A helical minibinder against a probable nicotinate-nucleotide adenylyltransferase

A binder for this site must cover exposed nonpolar side chains while accommodating the acidic groups and backbone polar atoms beside them. The target is a probable nicotinate-nucleotide adenylyltransferase from a Planctomycetota bacterium, possibly one domain of it. Every structure and binding effect described here is predicted by computation, not measured.

Target sequence: MRIALFGGSFDPPHLGHVYAALHAYVVGDVDEVWVLPVAHHPYGKALSPFQQRWELARAAFGELPGVRLSDAEQDNLQGHTITLIESLMDRHPGTTWVLVGGSDTEADLINWHRGPELTKLVEVHAVPRRGYDDHPAALPELSSTLIRQYIAAGNSIHGLVPREVERLIANHRWYQLAAS

Starting binder: MKEEEELEELKERELKEINNIHEEMKKILRKRSDKFNEETLEKMEKIFREVHEAFSDLIEEYYDEEEKR

In silico complex, binder last:
């Protein structure tokens, strides 16, 4: 059995993420794609509450064929991918685990926490994103950070995220300027 | 060569790249009738088309705004 793992903050998820999940399902020849919102960033980066990112991920991925959400990262307190993989291997012996990422992910994997060991445990499915992420400044990069900046500035995010994600963000007023 | 001509060339190149990516995905998906039933294939084709249209619109909107400057 071959399972693709698509981890991320999804804060919020966007159309690039939807494409990546389906690309892995179709091109990566996997049986399932598991979308895993991270519980904590390994370097302490601030994240919106897990439940918020979970609801957004459900709205973005929940109706995609072959794609399911998994909360397996919820107990991964340090946020290291190898810890998740070791836990999954113990619970699912004989499964081939395929990490979903961009071309940079495959090249950078060895630098992650226990990276040399991790590279021996997983395959990598690279999703091409050059038309949007790698172009010079002539086209804005699509990222969750950019989307959060647009919302904070009062700009529309229509066409950057799935419609259901856009509706949830608007209904809950998520990512608007904090009244701290 | 004028700035408008350069912007139009960049726009055309980016739209062509997005179209090529989309056409490649359609070909791959159509070969997967061995794995996916027709309902699943149609659902995925619809989603890929929606993603492609959204990114094409973003590219066009970006360059339309740059031409106004």
């Amino acid at each position: 059995m071959r399972i693709a793992l698509f981890g991320g903050s999804f804060d919020p998820p966007h159309l690039g993420h939807v494409y990546a999940a389906l690309h892995a399902y179709v091109v990566g020849d996997v049986d399932e794609v598991w979308v895993l919102p991270v519980a904590h960033h390994p370097y302490g980066k601030a994240l919106s509450p897990f439940q918020q990112r979970w609801e957004l991920a459900r709205a973005a991925f929940g109706e995609l064929p072959g794609v399911r959400l998994s909360d397996a990262e919820q107990d991964n307190l340090q946020g290291h991918t190898i810890t998740l993989i070791e836990s999954l291997m113990d619970r699912h012996p004989g499964t081939t685990w395929v990490l979903v990422g961009g071309s940079d992910t495959e090249a950078d994997l060895i630098n992650w926490h226990r990276g040399p060991e991790l590279t021996k445990l997983v395959e990598v499915h690279a999703v091409p994103r050059r038309g949007y992420d790698d172009h010079p400044a002539a086209l804005p990069e699509l990222s969750s950070t950019l989307i959060r900046q647009y919302i904070a500035a009062g700009n529309s995010i229509h066409g950057l995220v799935p419609r259901e994600v856009e509706r949830l963000i608007a209904n809950h007023r998520w990512y608007q300027l904090a009244a701290s | 060569m004028k700035e408008e001509e350069e912007l139009e060339e960049l726009k055309e190149r980016e739209l062509k790249e997005i179209n090529n990516i989309h056409e490649e995905m359609k070909k791959i998906l159509r070969k997967r009738s061995d794995k996916f039933n027709e309902e699943t294939l149609e659902k995925m084709e619809k989603i890929f088309r929606e993603v492609h249209e959204a990114f094409s619109d973003l590219i066009e909107e970006y360059y339309d705004e740059e031409e106004k400057r």

The binder has 69 residues, forming two helices joined by a loop. It lies across a target helix bearing Y19, L22, Y25 and V26, and reaches target loops around D29, P65, L139 and L160. Each candidate is made from, and compared with, the best design so far, called the reference. Swaps always refer to binder residues.

1. With I18->Y and M25->L in helix 1, F36->L in the loop and F55->W in helix 2, the candidate ranks far lower. Originally, I18 has no steady contact, M25 covers target Y19, H23, V26 and V27, F36 meets target Y25, and F55 meets target G16, Y132 and L142. The candidate cannot be placed reliably, so its new contacts are unknown and no single swap can be blamed.

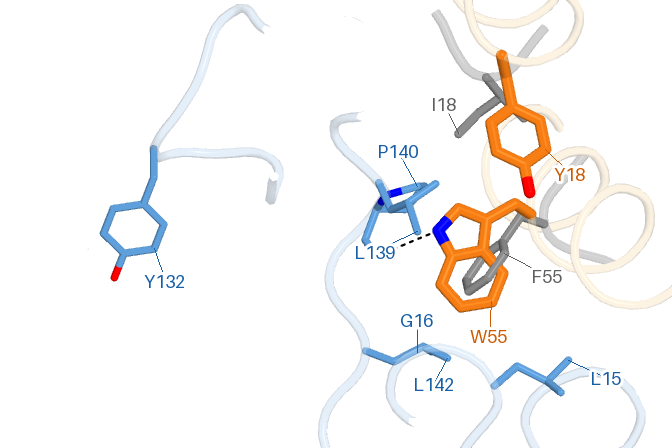
F55->W and I18->Y near target L15, G16, Y132 and L142, with old side chains gray, new ones orange and target residues blue. Each close-up shows one of several predicted models, with close polar atoms joined by dashes; only those that persist from model to model count as bonds in the text.

2. M44->L, in helix 2, gives a better predicted binder. Methionine rests against target Y25, V26 and P65; leucine keeps V26 and P65 and exchanges Y25 for L22. Although binder M25 loses touch with target V26, the branched, less flexible leucine probably fits this nonpolar patch more economically. This candidate becomes the reference.

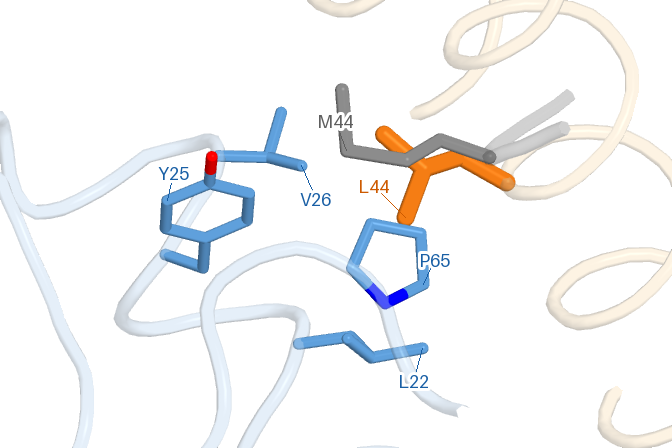
M44->L with target L22, Y25, V26 and P65.

3. Combining I28->L in helix 1 with A54->V, F55->L and Y63->A in helix 2 makes a much poorer predicted binder. L28 still meets target V27, V54 gains a firmer hold at target L15 and L160, and A63 only grazes target L139. Position 55 keeps target L142 but loses R130, and binder R32 loses its hydrogen bond to the backbone of target V26. These losses may outweigh the added packing, but the swaps cannot be separated.

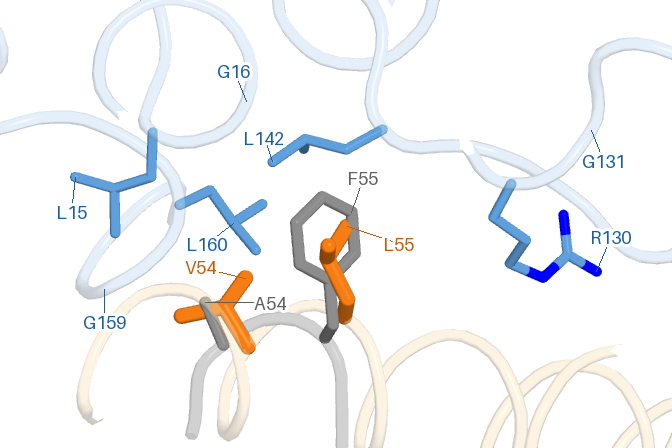
A54->V and F55->L with target L15, R130, L142 and L160.

4. The candidate with K35->M in the loop and K43->E, Y62->W and Y63->L in helix 2 ranks far lower. In the reference, K35 and K43 hydrogen-bond to the backbones of target V30 and E63, respectively, Y62 lies against target A138, L139 and P140, and Y63 has no steady partner. No dependable binding arrangement emerges afterwards. Removing both lysines near acidic target residues is a plausible cause, though unproven.

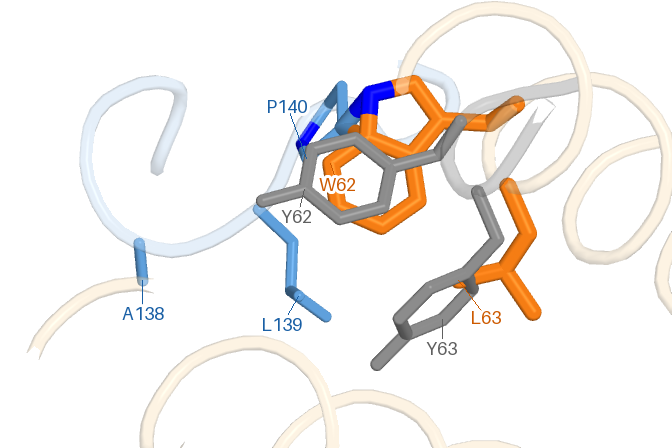
Y62->W and Y63->L with target A138, L139 and P140.

5. L29->M in helix 1, together with K43->Y, L58->I and Y62->F in helix 2, yields a poorer predicted binder. Y43 preserves the lysine's contacts with target E63 and P65. However, M29 loosens from target V26, I58 keeps target L160 but loses L142, and F62 retains only target P140. Binder E14 gains a salt bridge to target R130 and a hydrogen bond to H135, which apparently do not repay the thinner packing.

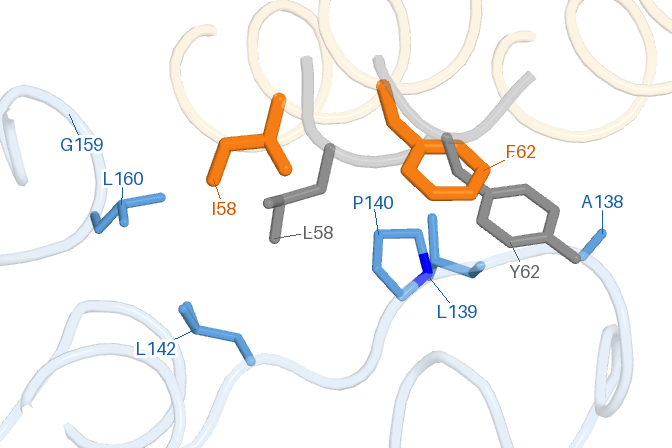
Y62->F and L58->I with target A138, L139, P140, L142 and L160.

6. When M25->L in helix 1 joins F48->Y, F55->L and Y62->F in helix 2, the candidate ranks much lower. All four original residues touch the target, with F48 set among target Y19, L22 and V26. A hydroxyl could be costly to bury there, but the modelled complex is too uncertain to test that idea or single out any swap.

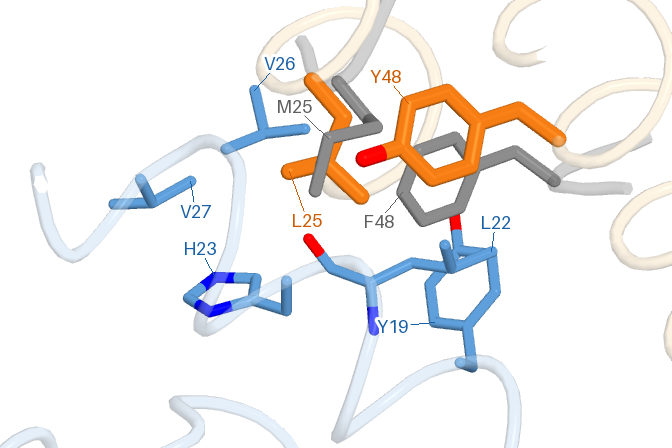
F48->Y and M25->L with target Y19, L22, H23, V26 and V27.

7. E17->Q and K26->I in helix 1, with A54->S and L58->F in helix 2, produce a better predicted binder. F58 gives up target L142 but spans L139, Y150 and L160, a surface plausibly suited to an aromatic ring. The small S54 settles against target G159, Q17 meets target G131, and position 26 remains without a steady partner. Binder K35 also adds a hydrogen bond to the backbone of target Y25. The credit belongs to the set, and all four swaps enter the reference.

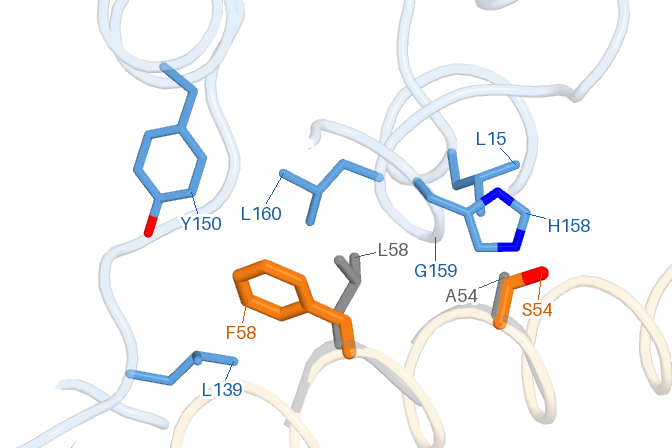
L58->F and A54->S with target L139, Y150, G159 and L160, the old binder laid onto the new pose.

8. The candidate carrying T40->D, early in helix 2, ranks lower. Threonine only brushes target P65, and aspartate makes no lasting contact. Farther away, binder L10 and Y62 lose target A137 and L139, respectively. A negative charge may be unwelcome near the loop bearing target E63, but the contacts offer no clear explanation.

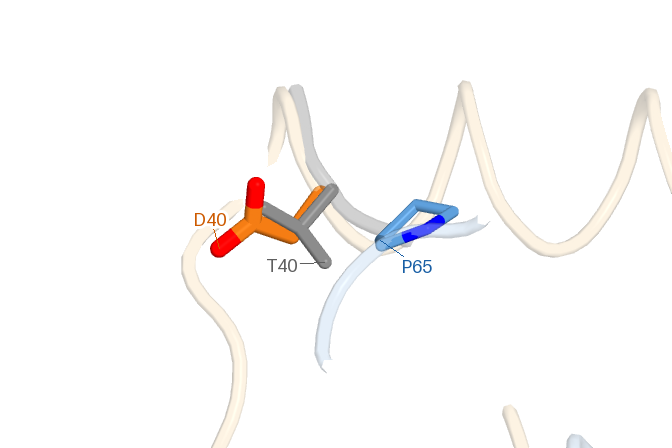
T40->D with target P65.

9. L10->V, in helix 1, leaves the ranking essentially unchanged. The shorter valine no longer reaches target A137, while binder F58 picks up target G159. The leucine's peripheral contact seems to contribute little, and the reference stands.

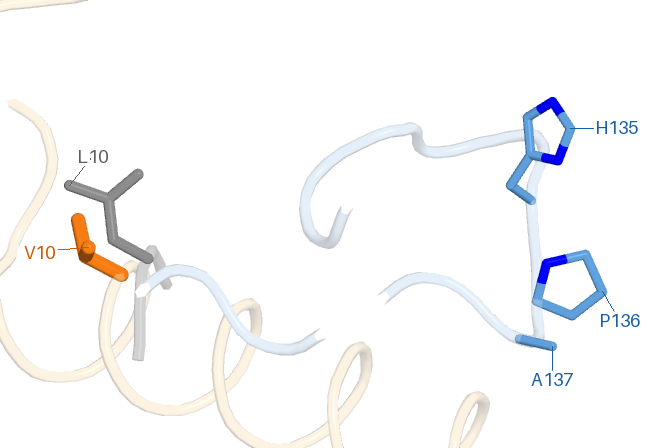
L10->V with target H135, P136 and A137.

10. With K35->I in the loop, the candidate is a far poorer predicted binder. Lysine lies along target Y25 and hydrogen-bonds to the backbones of target Y25 and V30. Isoleucine, shorter and without a side-chain donor, keeps none of this, and binder L10, E14 and V51 also lose contacts. The lysine probably anchors the loop and helps position both helices.

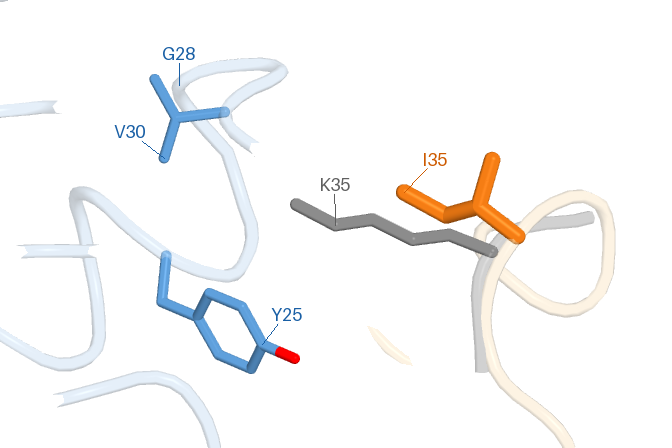
K35->I with target Y25, G28 and V30.

11. F36->K, at the next loop position, ranks far lower. Phenylalanine covers target Y25 and V26, whereas lysine reaches only Y25. Binder K35 loses both backbone hydrogen bonds, despite a new salt bridge between binder R32 and target D29. The ring appears both to shield the nonpolar surface and to hold its neighbor in place.

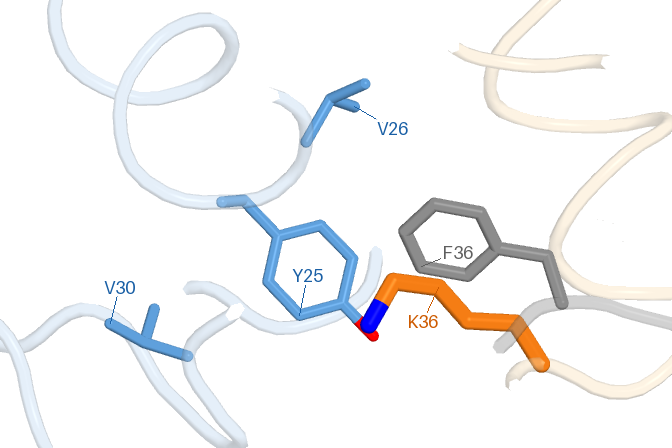
F36->K with target Y25, V26 and V30.

12. The loop swap K35->E gives a poorer predicted binder. Glutamate cannot donate the lysine's hydrogen bonds, and it brings a negative charge close to target D29. The binder shifts, its F36 leaving target V26 and its R32 pairing with target D29. Since neutral isoleucine also fares badly here, the missing hydrogen bonds are a likelier common cause than repulsion.

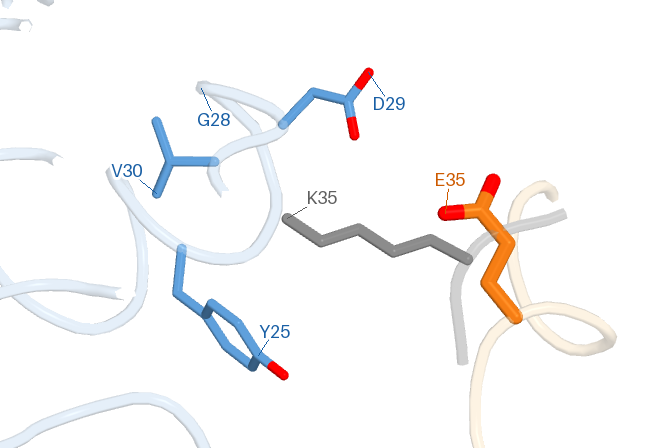
K35->E with target Y25, G28, D29 and V30.

13. After L10->M in helix 1, the candidate ranks about level with the reference. Methionine touches target A138 instead of A137, while binder E14 and Y62 lose target L139 and P140, respectively. As with valine, contacts at this edge seem to vary at little cost. The reference keeps L10.

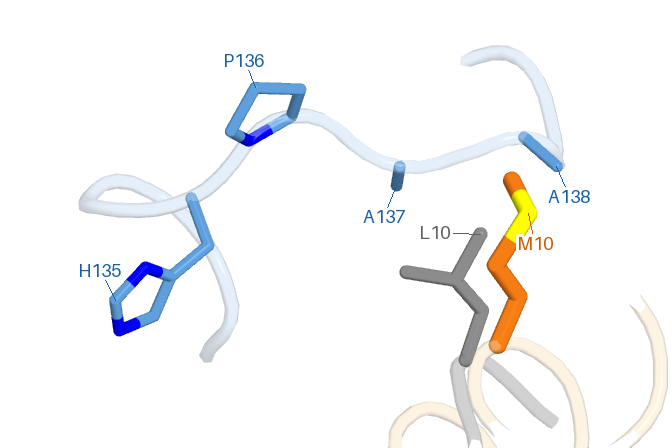
L10->M with target H135, P136, A137 and A138.

14. F55->L alone, in helix 2, ranks higher. Phenylalanine touches target L15 and L142, and leucine keeps only L15. Binder F58 gains target G159, while binder L10 and Y62 lose edge contacts. The smaller side chain may let the helix seat better beside F58. The same swap appears in candidates 3 and 6, but with other swaps and before F58 is present, so those results do not measure its own effect. L55 joins the reference.

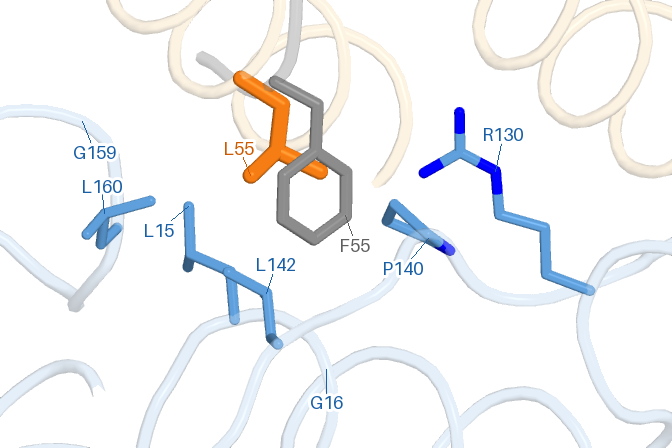
F55->L with target L15, L142, G159 and L160.

15. N20->Q, I21->W and M25->F in helix 1, plus Y62->T in helix 2, make a poorer predicted binder. W21 keeps target Y19, adds A137 and P140, and hydrogen-bonds to the A138 backbone. F25 adds target V26 to Y19 and H23. Position 20 stays unengaged, and T62 loses the tyrosine's slight touch on target Y150. Meanwhile, binder I47 and F48 lose target L22 and V26, respectively, suggesting that the added bulk disturbs the central packing.

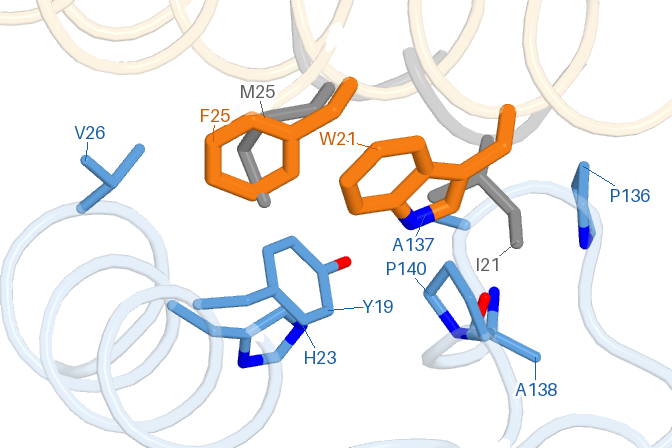
I21->W and M25->F with target Y19, H23, V26, A137, A138 and P140.

The best design overall is candidate 14, which carries E17->Q, K26->I, M44->L, A54->S, F55->L and L58->F. It is a far better predicted binder than the start, and its interface is modelled with confidence.

Final binder: MKEEEELEELKERELKQINNIHEEMIKILRKRSDKFNEETLEKLEKIFREVHESLSDFIEEYYDEEEKR

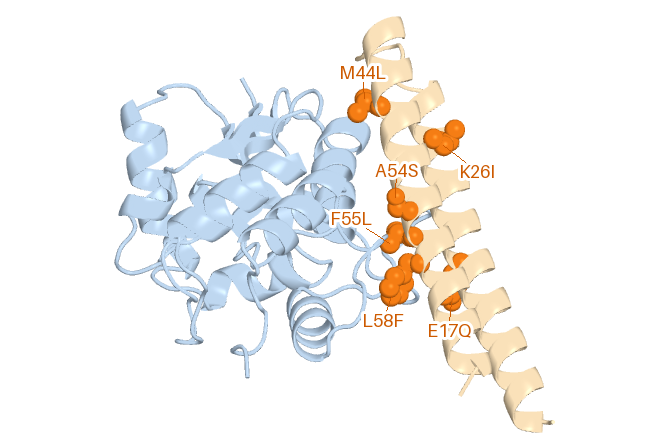
The final complex, with the target pale blue, the binder pale orange and side chains that differ from the start as orange spheres.

The predictions favor a continuous nonpolar face over target Y19, L22, Y25, V26, V27 and P65. Binder I21, M25, I28, L29, L44, I47 and F48 supply it, although only position 44 is tested alone, where leucine is preferred to methionine. In the binder's loop, they favor an aromatic F36 over target Y25 and V26, beside a long, positive K35 that donates hydrogen bonds to the target backbone. Binder R32 adds another backbone bond.

Farther along helix 2, the favored arrangement puts V51 and L55 against target L15, a small S54 at target G159, and F58 across target Y150 and L160. The support for S54 and F58 comes only from a combined change. Binder position 10 tolerates leucine, valine or methionine.

The predictions disfavor isoleucine or glutamate at binder position 35, lysine at 36 and aspartate at 40. They also caution against gaining peripheral contacts at the expense of the central packing or the loop's hydrogen bonds.